Side-chain replacements in an antibody Fv against a DUF1905 domain-containing protein

Target, a DUF1905 domain-containing protein: MEETYRFTSELYRWSERASDTWYFVDVPAEESDEIRDRPRMPRGFGSIRVEATIGGTTWRTSIFPGRERYALPVKRAVREAEGVEPGEPVEVVIRTLD

Starting Fv: VH: EVQLVESGGGLVQPGGSLRLSCAASGFTFSHFSMNWVRQAPGKGLEWVGQIKNKPEDYTTHYAESVKGRFTISRDDSKNSLYLQMNSLKTEDTAVYYCARFTLDDDDPRSYWGQGTTVTVSS VL: DIVMTQTPLSLSVTPGQPASISCKSSQSLVWSFGLTALNWVLQKPGQSPQRLIYEASTRDSGVPDRFSGSGSGTDFTLKISRVEAEDVGVYYCMQDRKGFTFGQGTKLEIK

The site centres on the target loop from Ser15 to Thr21. Beside it lie the aromatic strand residues Trp14, Trp22, Phe24 and Phe64, and a largely basic stretch that runs from Lys75 into a helix. Binder residues are marked HC (heavy chain) or LC (light chain), and unmarked residues are the target's. Numbering is sequential along each chain. All structures and effects on binding are computed, not measured, and reflect how a structure prediction model rates the interface.

The first mutant is HC Ser33→Arg/LC Ser32→Trp. The HC serine only grazes Ser19 and Asp20, while the LC serine lies against Trp14 and hydrogen-bonds to Glu16. The pair is predicted to be beneficial and becomes the working design. HC Arg33 bonds to Thr21 and the backbone of Ser15, Arg17 and Ala18, and rests on Asp20, while LC Trp32 meets Gly66. Arginine's reach and multiple donors plausibly suit the loop's carbonyls, though this mutant cannot separate the two replacements.

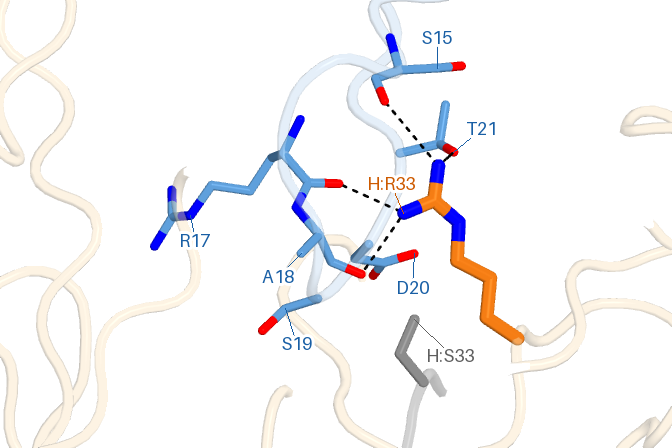
HC Ser33→Arg beside target Ser15 and Arg17 to Thr21, with the old side chain gray, the new one orange and target residues blue. The close-ups each come from a single predicted structure, whose polar contacts are dashed; the text follows the consensus of the predictions, so the two can differ.

LC Phe100→Met alters a CDR-L3 ring that sits against Ala18 and Ser19. Predicted affinity falls sharply, and the phenylalanine stays. No reliable pose emerges, so it is only an inference that the loop needs a rigid ring for support.

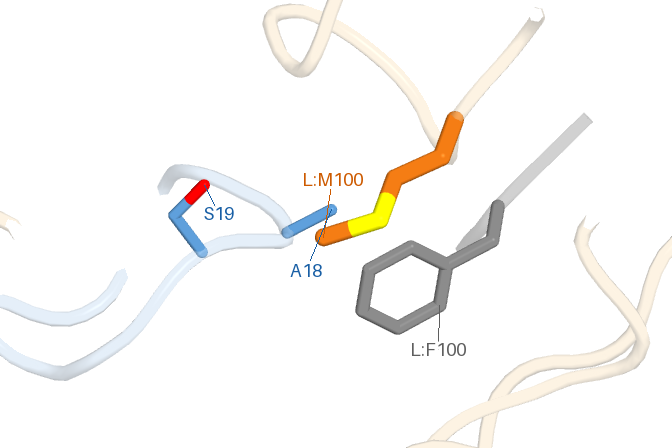
LC Phe100→Met with target Ala18 and Ser19.

LC Phe33→Tyr/LC Phe100→Thr changes that ring along with one in CDR-L1 that touches Trp14 and Phe64. This mutant is far inferior by the score and is set aside. Again the complex cannot be modelled with confidence. Losing LC Phe100 may be enough to explain this, leaving the tyrosine's effect unknown.

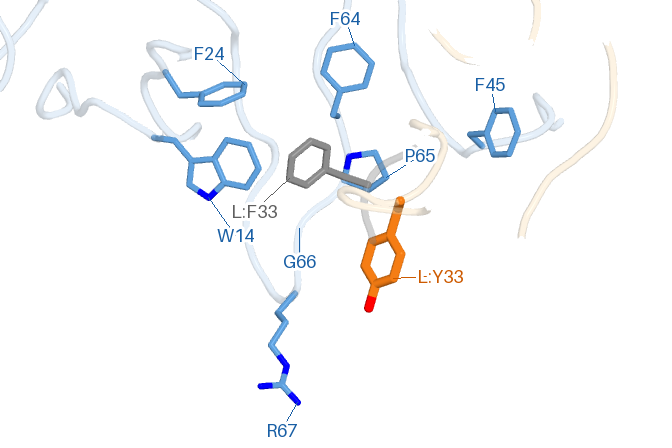
LC Phe33→Tyr among target residues including Trp14, Phe24 and Phe64.

HC Leu103→Tyr replaces a CDR-H3 residue that contacts Arg17, Ser19 and Asp20, with a backbone hydrogen bond to Asp20. The replacement is predicted to be deleterious and is not kept. Tyrosine preserves the backbone bond, adds a bond to Arg17 and reaches Trp22, while LC Asp96 stops packing against Arg17. The ring may be too bulky here despite its added contacts.

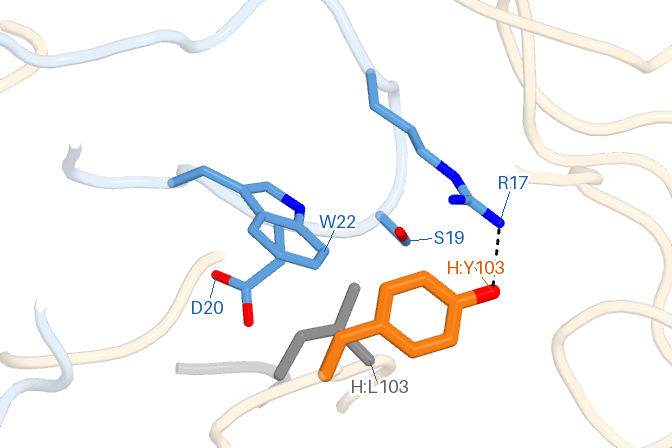
HC Leu103→Tyr with target Arg17, Ser19, Asp20 and Trp22.

In HC Pro55→Tyr, the original CDR-H2 proline makes only glancing contact with Arg13. Predicted affinity falls, so proline remains. The tyrosine bonds to Arg13 through its backbone and extends to Glu85 and Pro86, but HC His31 loses contacts with Arg76. Gains at the rim apparently fail to offset losses elsewhere, perhaps including proline's rigidity.

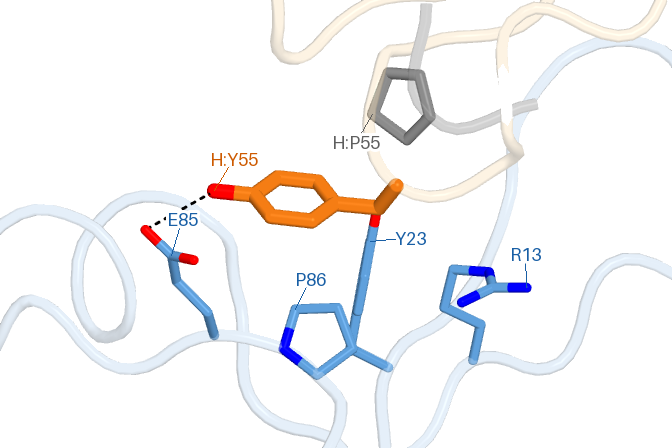
HC Pro55→Tyr with target Arg13, Tyr23, Glu85 and Pro86.

HC Leu103→Thr returns to the leucine lying against Arg17, Ser19 and Asp20. The mutant is superior by the score and becomes the working design. Threonine keeps the backbone bond to Asp20, adds hydrogen bonds to Asp20 and Trp22, and nestles against the Trp22 ring. A small polar side chain seems to fit this spot better than leucine or tyrosine.

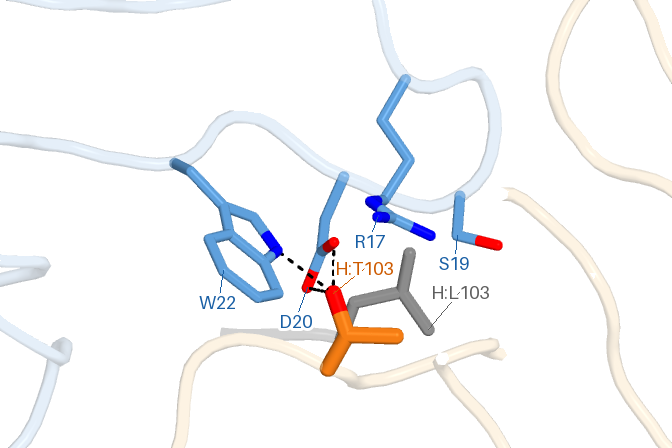
HC Leu103→Thr with target Arg17, Ser19, Asp20 and Trp22.

HC Arg33→Lys/HC Asp106→Lys exchanges the arginine bonded to Thr21 and the Arg17 and Ala18 backbone, together with a CDR-H3 aspartate touching Ala77. The combination is predicted to be deleterious and is dropped. HC Lys106 forms a salt bridge with Glu80, but HC Lys33 misses Ala18, and HC Thr103 loses its bond to Trp22. Lysine probably bridges the loop less fully than arginine, although either replacement could be responsible.

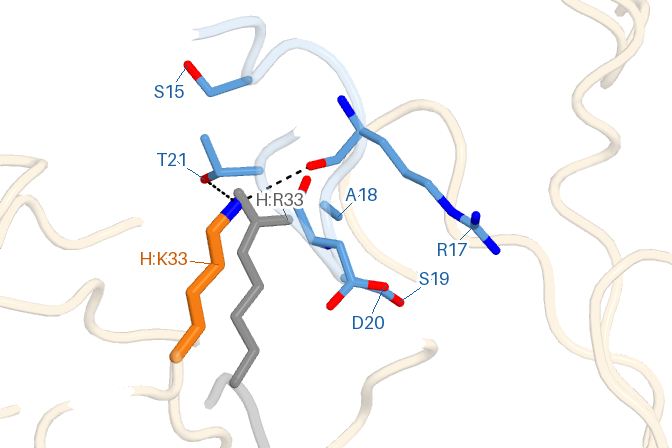
HC Arg33→Lys with target Ser15 and Arg17 to Thr21.

HC Arg33→Ser/LC Leu35→Phe involves the same arginine and a CDR-L1 leucine set against Trp14, Trp22 and Phe64. Predicted affinity falls, and neither replacement is retained. The phenylalanine keeps the leucine's partners, whereas the serine makes no lasting target contact. The missing arginine bonds are the likelier cause, though they are not tested alone.

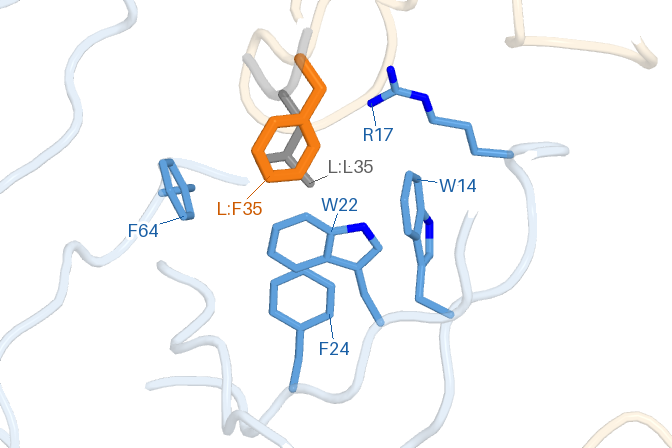
LC Leu35→Phe with target Trp14, Arg17, Trp22, Phe24 and Phe64.

LC Trp32→Ser restores the starting residue where tryptophan leans on Gly66 and Arg67. Predicted affinity rises, and the serine is carried forward. It merely brushes Pro65, while HC Thr103 gains a backbone bond to Lys75, so shedding bulk may let the Fv settle better. This also suggests that HC Arg33 supplies the first mutant's benefit.

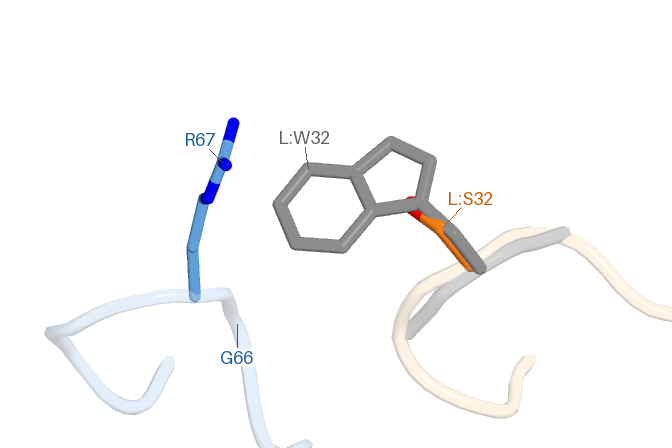
LC Trp32→Ser with target Gly66 and Arg67.

HC Asp105→Glu lengthens a CDR-H3 acid that has only marginal contact with Lys75 and Arg76. The mutant is inferior by the score, and aspartate stays. Glutamate bonds to Thr61 and HC Asp106 gains contacts from Lys75 to Ala77, but HC Thr103 and HC Asp104 lose contacts with that stretch. The extra length may shift how CDR-H3 sits.

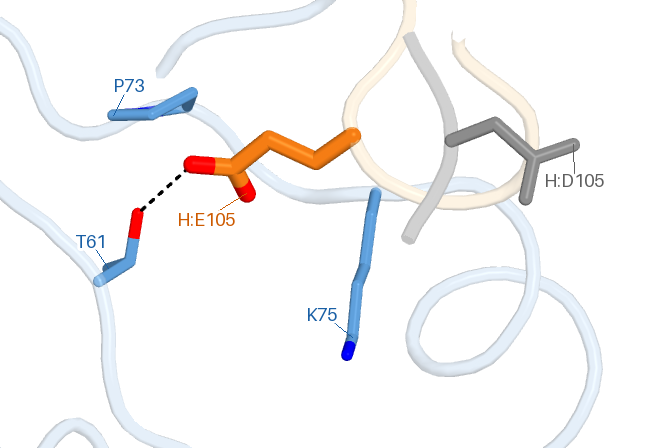
HC Asp105→Glu with target Thr61, Pro73 and Lys75, the old binder overlaid on the new pose.

LC Val30→Tyr changes a CDR-L1 valine resting on Phe45. It is predicted to be strongly deleterious and is discarded. Tyrosine still meets Phe45, but HC Thr103 loses its hold on Trp22 and Lys75. A large residue at this edge may tilt the whole Fv.

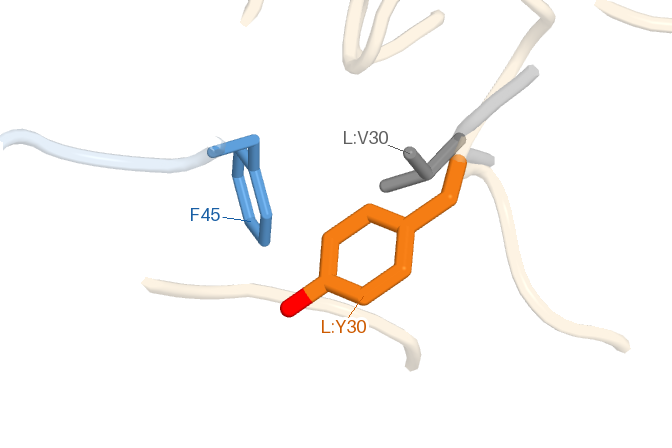
LC Val30→Tyr with target Phe45.

LC Val30→Leu puts a longer aliphatic side chain at the same Phe45 contact. Predicted affinity falls, though less than with tyrosine, and valine is retained. Leucine finds no stable partner, and HC Thr103 again parts from Trp22. Both results are consistent with a preference for compact valine.

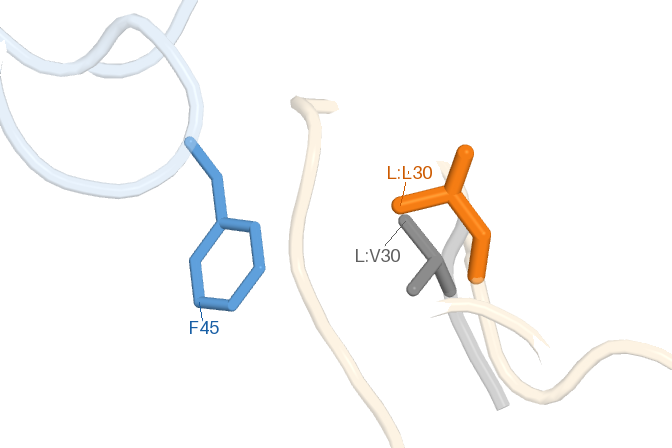
LC Val30→Leu with target Phe45.

LC Trp31→Leu replaces a CDR-L1 ring that contacts Trp14, Glu16 and Arg17 and hydrogen-bonds to Glu16. The replacement is predicted to be beneficial and joins the working design. Leucine still touches Trp14 and Arg17, and neighbouring LC Ser32 now bonds to Trp14 and Glu16. The smaller residue probably lets CDR-L1 approach more closely, outweighing the loss of a salt bridge from LC Asp96 to Arg17 and of the HC Thr103 bond to Lys75.

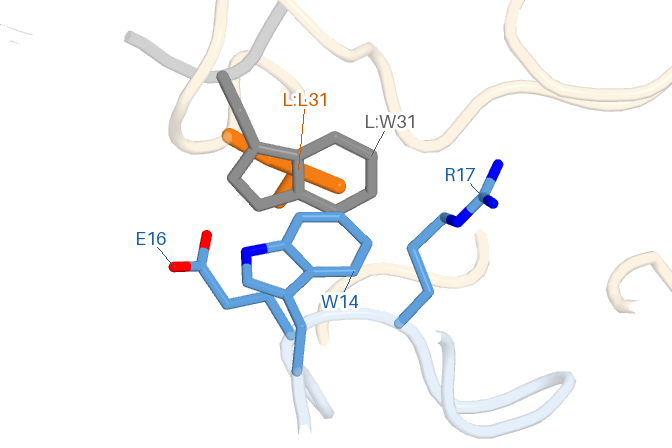
LC Trp31→Leu with target Trp14, Glu16 and Arg17.

In HC Asp104→Lys/LC Thr36→Pro, the original aspartate pairs with Arg79, touches Lys75, bonds to the Arg76 backbone and uses its own backbone to hold Asp20. The threonine scarcely reaches Arg17. By the score the mutant is far inferior, and the working design stands. Lysine lies instead along Asp20, Thr21 and Trp22, and proline meets Phe45. Reversing a charge beside the basic helix is a likely cost, but proline may also distort CDR-L1.

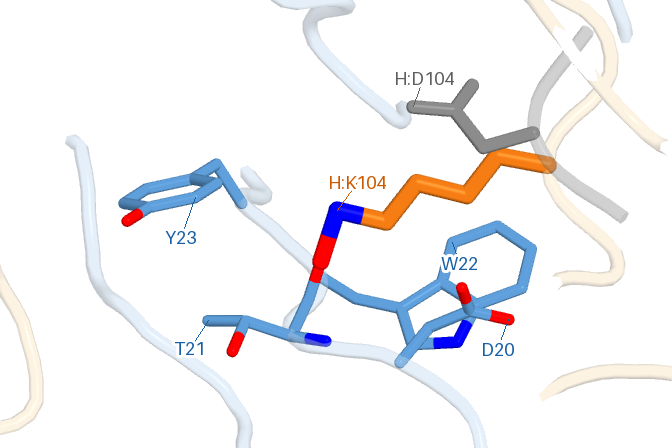
HC Asp104→Lys with target Asp20 to Tyr23, the old binder overlaid on the new pose.

HC Asp106→Arg/LC Ser32→Val alters an aspartate at the fringe of Lys75 and Ala77, and the serine bonded to Trp14 and Glu16. Predicted affinity falls steeply, and both are left out. Without a dependable pose, charge repulsion near the helix and loss of the serine hydroxyl are only possible explanations.

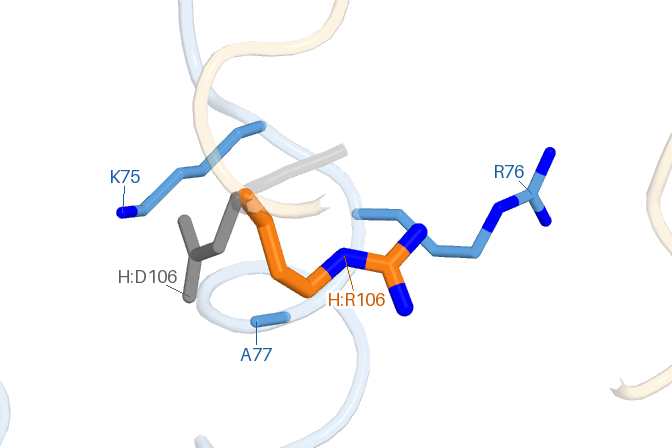
HC Asp106→Arg with target Lys75, Arg76 and Ala77.

HC Thr103→Val puts a methyl in place of the hydroxyl on the residue that bonds to Asp20 and Trp22. The replacement is predicted to be strongly deleterious, so threonine stays. Valine keeps the backbone bond to Asp20 but lies against Arg17 and Ser19, and HC Asp104 loses its bonds to Arg76 and Arg79. Because the two side chains are similar in shape, the hydroxyl appears to be what matters.

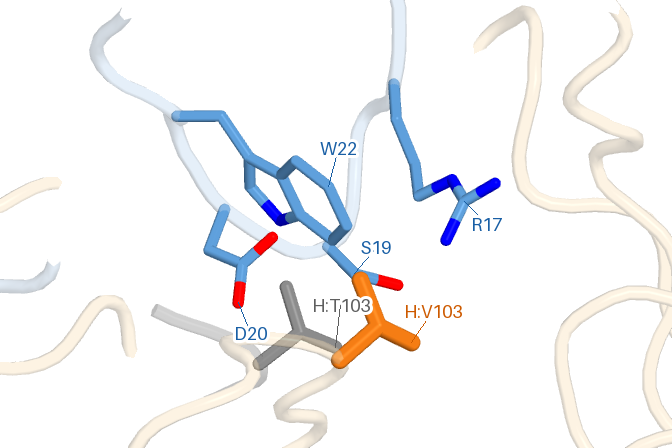
HC Thr103→Val with target Arg17, Ser19, Asp20 and Trp22.

The best design overall carries HC Ser33→Arg/HC Leu103→Thr/LC Trp31→Leu. It is far superior to the start by the score, and its interface is predicted with confidence.

Final Fv: VH: EVQLVESGGGLVQPGGSLRLSCAASGFTFSHFRMNWVRQAPGKGLEWVGQIKNKPEDYTTHYAESVKGRFTISRDDSKNSLYLQMNSLKTEDTAVYYCARFTTDDDDPRSYWGQGTTVTVSS VL: DIVMTQTPLSLSVTPGQPASISCKSSQSLVLSFGLTALNWVLQKPGQSPQRLIYEASTRDSGVPDRFSGSGSGTDFTLKISRVEAEDVGVYYCMQDRKGFTFGQGTKLEIK

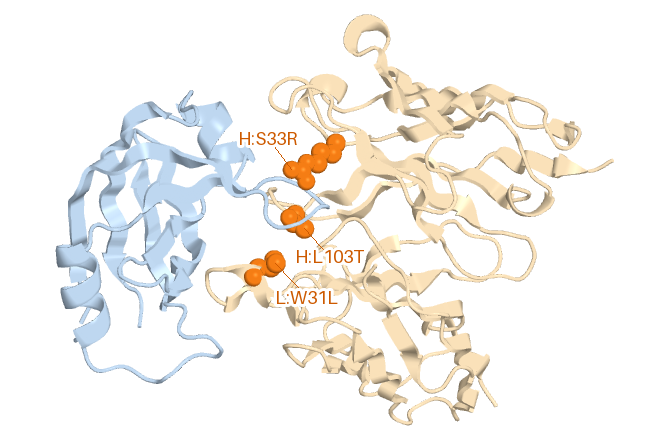
The whole final complex, with the target pale blue, the binder pale orange and side chains that differ from the start as orange spheres.

Against this target, the predictions favor a binder that grips the Ser15 to Thr21 loop with hydrogen bonds. Arginine at HC 33 engages the loop backbone, and a small hydroxyl-bearing threonine at HC 103 links Asp20 to Trp22, supported by HC Gln50, LC Asp96 and an aromatic ring at LC 100. On the target's aromatic patch, the favored arrangement is hydrophobic LC Phe33 and LC Leu35, with moderately sized leucine at LC 31 and small, polar serine at LC 32. Compact valine suits LC 30. Facing the basic helix, the preferred design keeps aspartates at HC 104 to 106, although the evidence against positive charge there comes only from paired replacements. The predictions disfavor added bulk at LC 30 to 32, tyrosine at HC 55, large or purely hydrophobic residues at HC 103, and removal of LC Phe100. New contacts at the rim tend not to help when they come at the expense of the bond between HC Thr103 and Trp22.